Mutating a minibinder against a DUF4124 domain-containing protein

The target was a DUF4124 domain-containing protein from an unclassified Hydrogenophaga.

Target sequence: MAGAAFAGVFKCKGPDGTVIFQDSACGPNTQSLQPAKADVGPAVNLSLPLAQRLKNPLDKRRLDAAIKISGMQMGLRKSLEHCQRNAPDQAAALQTLLNNWRSERASAISASERLIEKYLTMSERMDAFTKANEALSSIDLRASSDPAVNANNCKNAVTKIRTLLDTRYADVYAQVESGR

Starting binder: SLEELIALLTPEERVASEAYRAKYLRKLRAARRARKGGKAATEEEVEEQIRDAQYMQAVYIKHLLKQRREAQ

Co-folded model of the target and the binder:
């Protein structure tokens, strides 16, 4: 179902960089800031079966990589949150790892979000993310009543995740960008 | 935070986000049962499932807010 149109509400950027919201279309010396649909092609009909939405095999490979990238972001966040709860003195290295990963891979992460939005309904995202989350069970951390065990597990998690990124997830960034 | 995201929703949007979370939680429970047979979930596993479902609720809410913003 298409969302309601909000006639008269526009986000405009002036020549000096000032952003305002207004009831009329952006004026001649201003620029509309509606998000552009970058580099993922035209919108698809989400009422069609997914196979019909993914006619081009290259787009299917790009979407598969996008789901892996989104799953990795979920997995990194889960590991960080676990260590913030259970070994807070040891969480900084995971926070740094997550921040560096997001910075280094910003283009691929952005492309993955756009591909998922383009090709999947919210219901289909559930199924994709369930599978992606299960694929990362090897880095799941389990709480222990012994604080030293929690601290040690969180110290080791950085190495485990880097190994995973360098092996199983080494190629996903190129795949999301090109499908190769 | 999820609480901050929920605060931005209308009551109707909040109900939709809760329905989405509940559906995802059912999928997580079904996947665990398929993997583990009839073995009861531990308290830690139940808590993890709830956190995972809340994360997906946040994903859903961010999607709604993006649609709202783009409709302006």
């Amino acid at each position: 179902m298409a969302g309601a149109a909000f006639a008269g509400v526009f986000k405009c950027k002036g020549p000096d960089g000032t952003v305002i919201f207004q009831d009329s279309a952006c004026g001649p010396n201003t620029q509309s800031l509606q998000p552009a649909k970058a580099d993922v092609g035209p919108a698809v009909n989400l009422s069609l079966p997914l196979a019909q939405r993914l006619k081009n095999p290259l787009d299917k490979r790009r979407l598969d990589a996008a789901i892996k990238i989104s799953g990795m972001q979920m997995g990194l966040r889960k590991s960080l949150e676990h260590c913030q709860r259970n070994a807070p003195d040891q969480a900084a290295a995971l926070q740094t790892l997550l921040n560096n990963w997001r910075s280094e891979r910003a283009s691929a992460i952005s492309a993955s979000e756009r591909l998922i939005e383009k090709y999947l309904t919210m219901s289909e995202r559930m199924d994709a993310f369930t599978k992606a989350n299960e694929a990362l069970s090897s880095i799941d951390l389990r709480a222990s009543s012994d604080p030293a065990v929690n601290a040690n597990n969180c110290k080791n998690a950085v190495t485990k995740i880097r190994t995973l990124l360098d092996t199983r997830y080494a190629d996903v960034y190129a795949q999301v960008e090109s499908g190769r | 935070s999820l609480e901050e995201l929920i605060a931005l929703l209308t009551p109707e949007e909040r109900v939709a986000s809760e329905a989405y979370r509940a559906k995802y939680l059912r999928k997580l429970r079904a996947a665990r049962r398929a993997r583990k047979g009839g073995k009861a979930a531990t308290e830690e596993e139940v808590e993890e499932q709830i956190r995972d479902a809340q994360y997906m609720q946040a994903v859903y809410i961010k999607h709604l807010l993006k649609q709202r913003r783009e409709a302006q």

All structures and outcomes here were computed predictions, not measurements.

Step 1. With Y60E in place, the binder was predicted to underperform the starting design, which remained the parent. Y60, on binder helix 3, had rested against target M122; the glutamate instead touched target F6 and formed a salt bridge with R125. The pose shifted, and binder Y20 and K23 lost their hydrogen bonds to the target. A new charge pair apparently could not replace an aromatic ring beside methionine.

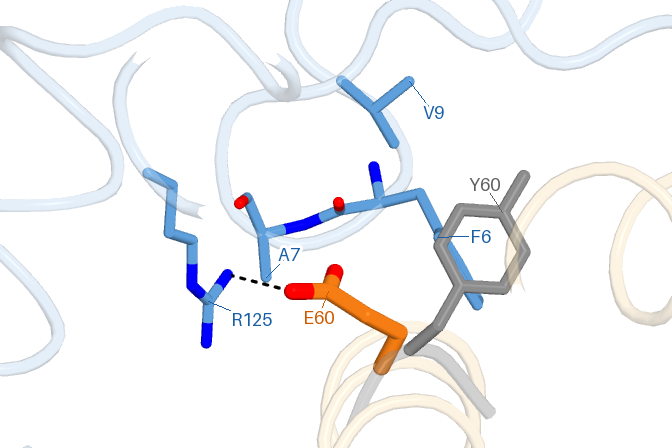
Y60E, with the old side chain in gray, the new one in orange, and target F6, A7, V9 and R125 in blue. Here and below, any dashes link polar atoms that lie close in one sampled model; the text follows the consensus of the predictions, so the two can differ.

Step 2. Q72W — predicted call: no real difference. Neither glutamine nor tryptophan made steady contact with the target from this loop position at the binder's C-terminus. The parent was kept.

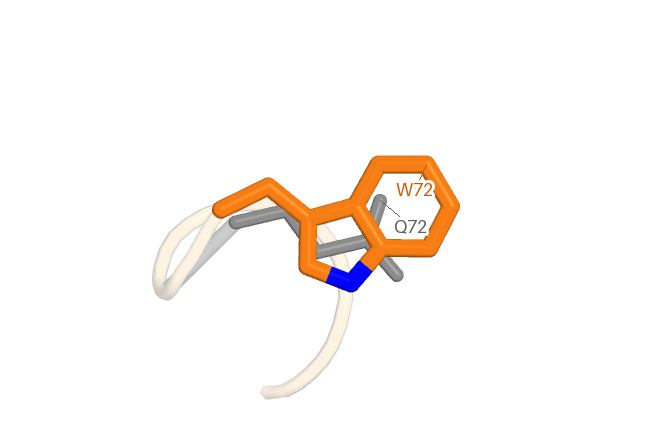
Q72W, with no target residue near enough to draw.

Step 3. Scored A31D+R68A; the computed verdict was inconsequential, and neither mutation was kept. On binder helix 2, D31 only grazed target T130, where alanine had made no steady contact. Position 68, on helix 3, stayed out of the interface, while binder K27 gained packing against target D127.

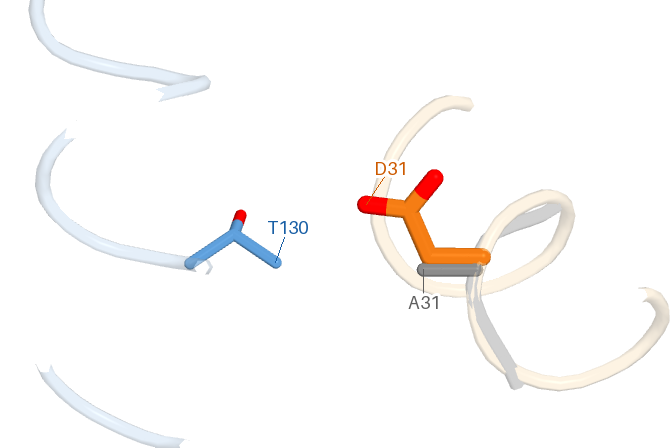
A31D beside target T130.

Step 4. With E44H+D52F in helix 3, the binder roughly matched the parent in prediction and was set aside. H44 exchanged a hydrogen bond to the target's A143 backbone for one to D140, and leaned on R142. F52 gave up the salt bridge to target K78 and lay against M74, F129 and N133. In the shifted pose, new packing may have offset the lost charge pair.

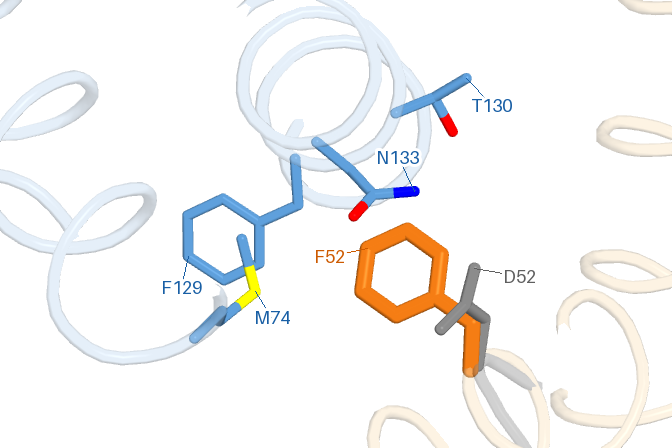
D52F among target M74, F129, T130 and N133.

Step 5. E44V+E48Y — predicted call: worse, so the parent stood. Binder V44 still touched target A143 but could not hydrogen-bond to its backbone. Y48, a turn along helix 3, traded the salt bridge with target K78 for packing and a hydrogen bond at H82. The pose moved, and the lost polar contacts seemed to outweigh even a new salt bridge from binder E47 to target R85.

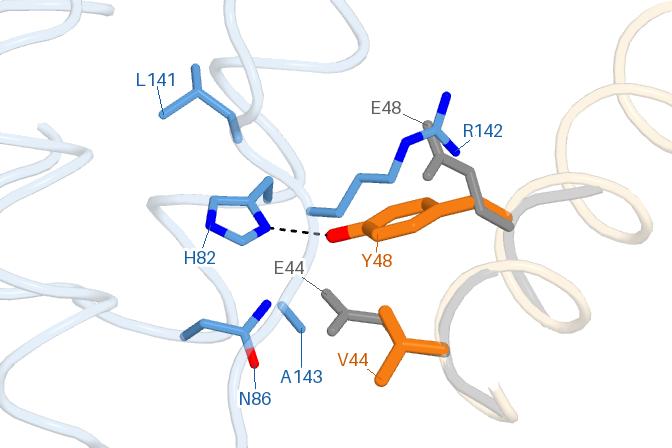
E44V+E48Y with target H82, N86, L141, R142 and A143.

Step 6. Scored L28Q+Y55W; the modelled effect was negligible, and the pair was dropped. On helix 2, Q28 just brushed target N133, where leucine had lacked a steady partner. On helix 3, W55 kept the tyrosine's contacts with target M74 and R77 and also reached F129, without evident benefit.

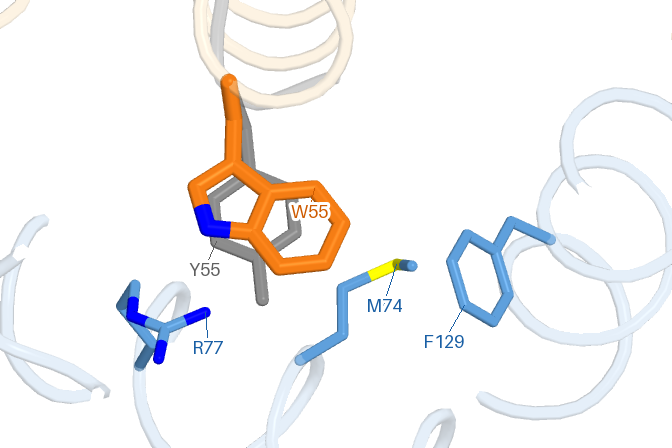
Y55W with target M74, R77 and F129.

Step 7. With Y20V+Y55L in place, the binder fell far below the parent in prediction. On helix 2, V20 still met target M122 and M126 but lost the tyrosine's hydrogen bond to the M122 backbone. L55 only skimmed target M74, K78 and E81, replacing firmer contact with M74 and R77, and the pose shifted. Either lost tyrosine could have been responsible.

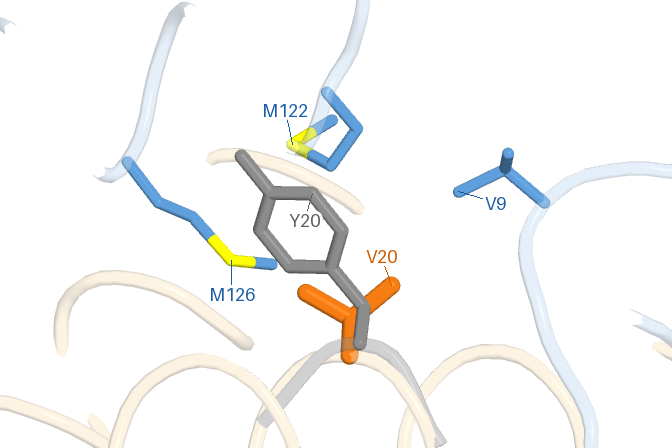
Y20V with target V9, M122 and M126.

Step 8. Y55M — computed call: about the same, and not adopted. Methionine lost contact with target R77 and scarcely reached M74, while a shift in pose paired binder E45 with target R142. A ring at 55 therefore looked dispensable. That pointed toward Y20V as the larger problem in step 7, although leucine need not behave like methionine.

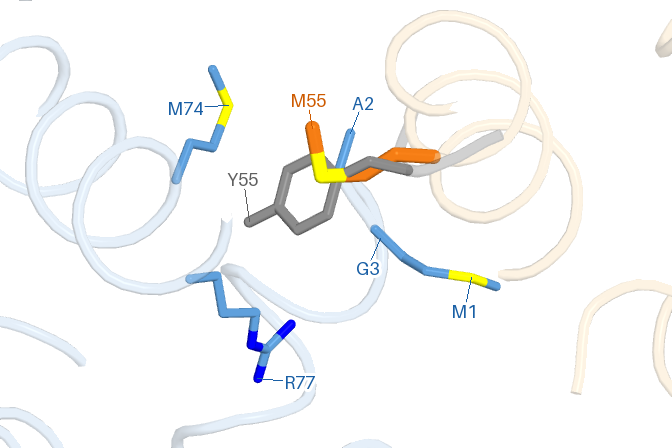
Y55M with target M74, R77 and the N-terminal M1, A2 and G3.

Step 9. Scored R26Q+E48D; the predicted verdict was beneficial, and this became the parent. Position 26, on helix 2, had no steady target contact before or after, and the shorter D48 retained the salt bridge to target K78. Binder A31 gained contact with target E134, while binder K23 lost its hydrogen bond to target S123. These contacts did not clearly explain the gain.

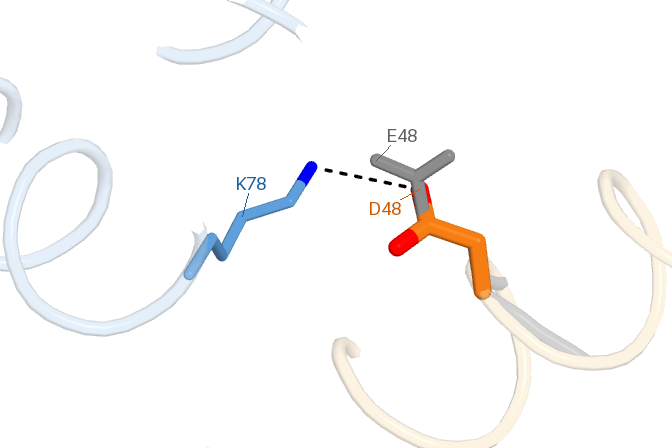
E48D beside target K78.

Step 10. With Y20W+R51Y in place, the binder was predicted to underperform the new parent by a wide margin. W20 covered target M122, S123 and M126 but, like valine, lacked the backbone hydrogen bond. On helix 3, Y51 removed the arginine's like-charge approach to target R85 and met K78 and E81. As the pose moved, binder D48 lost its salt bridge, and binder E44 let go of target R142 and A143. Either mutation could have done the damage.

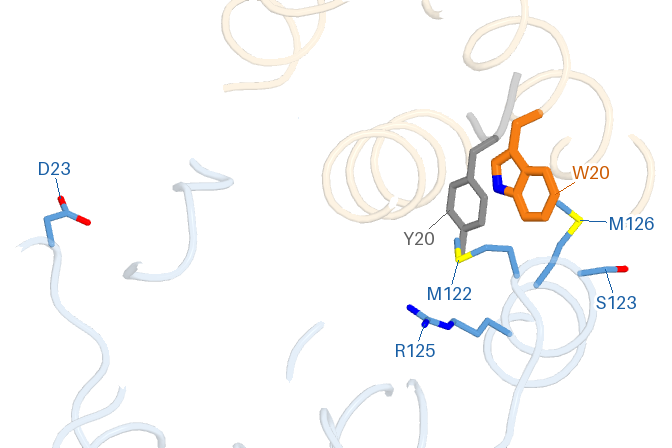
Y20W with target D23, M122, S123, R125 and M126.

Step 11. V59Y — predicted call: better, and carried forward. On helix 3, valine had hardly reached target M122 and R125. Tyrosine settled against both, extended to F129 and hydrogen-bonded to R125, although binder Y55 lost contact with target M74. The larger ring probably filled underused space while offering a polar tip to the arginine.

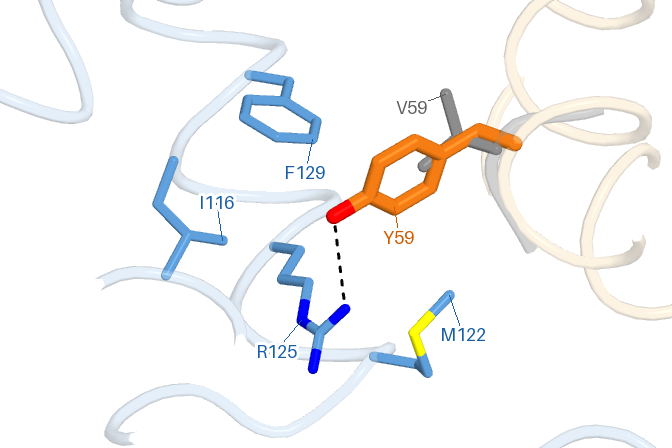
V59Y among target I116, M122, R125 and F129.

Step 12. Scored A16V+D48E; the computed verdict was beneficial, giving a new parent. Position 16, on helix 2, remained without steady target contact. The restored E48 kept the salt bridge to target K78 and added packing against it. In the shifted pose, binder Y24 gained contact with target F129 and T130 and a hydrogen bond to the F129 backbone, while binder D52 lost a salt bridge to target R77. The closer fit of Y24 may have explained the gain, but neither mutation could be credited alone.

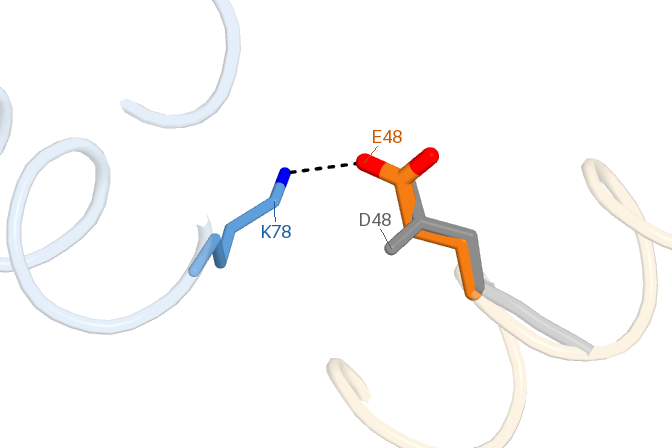
D48E beside target K78.

Step 13. With Y24F in helix 2, the modelled binder underperformed the parent. Phenylalanine preserved the contacts with target M126, F129 and T130 but had no hydroxyl for the F129 backbone. The pose shifted, and binder L28 and D52 lost their contacts with target N133. Since only the hydroxyl had been removed, its hydrogen bond likely helped seat the binder.

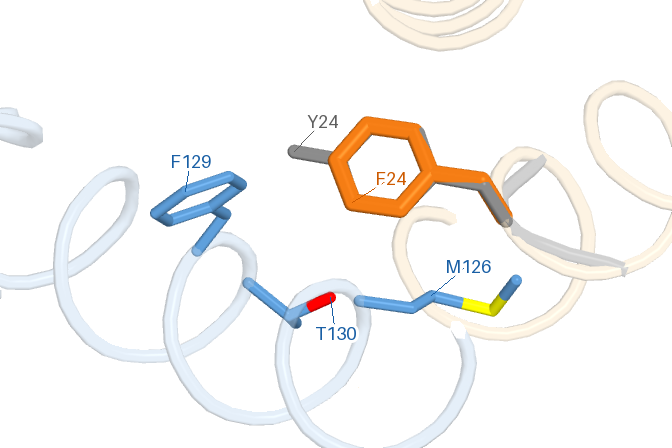
Y24F with target M126, F129 and T130.

Step 14. Y24R+D52E — predicted call: far worse. Binder R24 stayed against target M126 and paired with D127, but left F129 and T130. Binder E52 touched target M74, abandoning the K78 salt bridge and the N133 hydrogen bond. The pose moved and binder Y20 lost its backbone hydrogen bond too, so the drop plausibly reflected several losses.

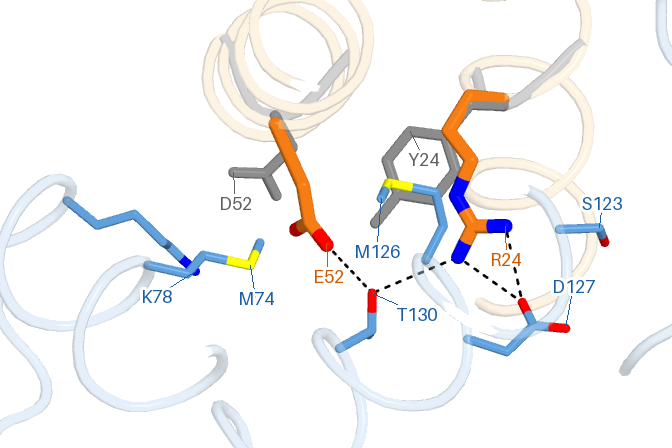
Y24R+D52E with target M74, K78, S123, M126, D127 and T130.

Step 15. Scored K27R+R51Y; the predicted verdict was strongly detrimental. On helix 2, R27 kept the lysine's contacts with target M126 and D127 and added a hydrogen bond to the S123 backbone. Y51 again left target R85 for K78 and E81, this time hydrogen-bonding to E81. The shifted pose broke the bonds from binder Y24 and E44 to the target backbone. R51Y, shared with step 10, was the likelier cause, though it was never tested alone.

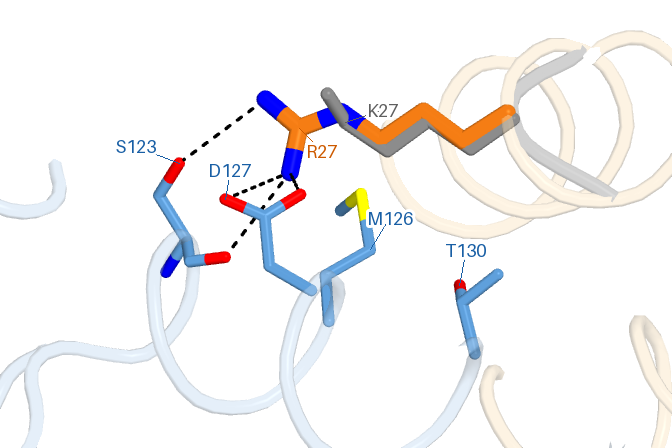
K27R with target S123, M126, D127 and T130.

The best design came from step 12 and carried A16V+R26Q+V59Y, with position 48 back at glutamate. It was predicted to be far better than the start, with a confidently modelled interface.

Final binder: SLEELIALLTPEERVVSEAYRAKYLQKLRAARRARKGGKAATEEEVEEQIRDAQYMQAYYIKHLLKQRREAQ

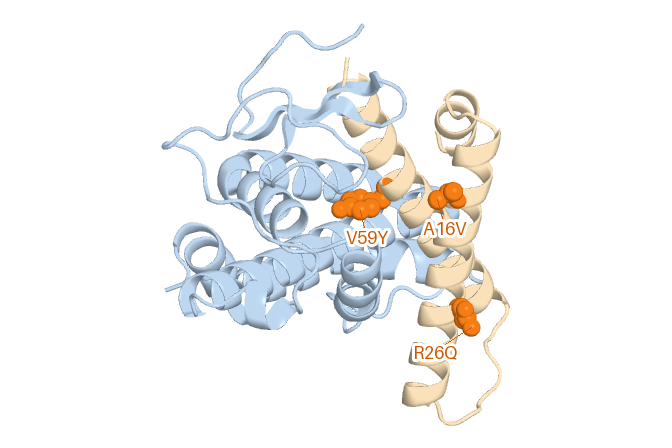
The final complex, with the target in pale blue, the binder in pale orange, and the side chains changed from the start as orange spheres.

The predictions favored aromatic side chains over the target's M122, M126 and F129, particularly tyrosines that also formed hydrogen bonds: binder Y20 and Y24 to the target's M122 and F129 backbones, and binder Y59 to target R125. Single mutations supported Y24, Y59 and Y60, whereas the case for Y20 rested on paired mutations. Around this patch, the favored design used complementary charges, with binder acids at 48 and 52 facing target K78, and binder K27, R35 and K66 facing target D127, E134 and E117. Binder E44 held the target's A143 backbone, and binder position 55 tolerated methionine.

The predictions disfavored glutamate at binder position 60, removal of the Y24 hydroxyl, and the combinations that replaced Y20 or put tyrosine at 51. New salt bridges did not rescue variants that gave up hydrogen bonds to the target's backbone.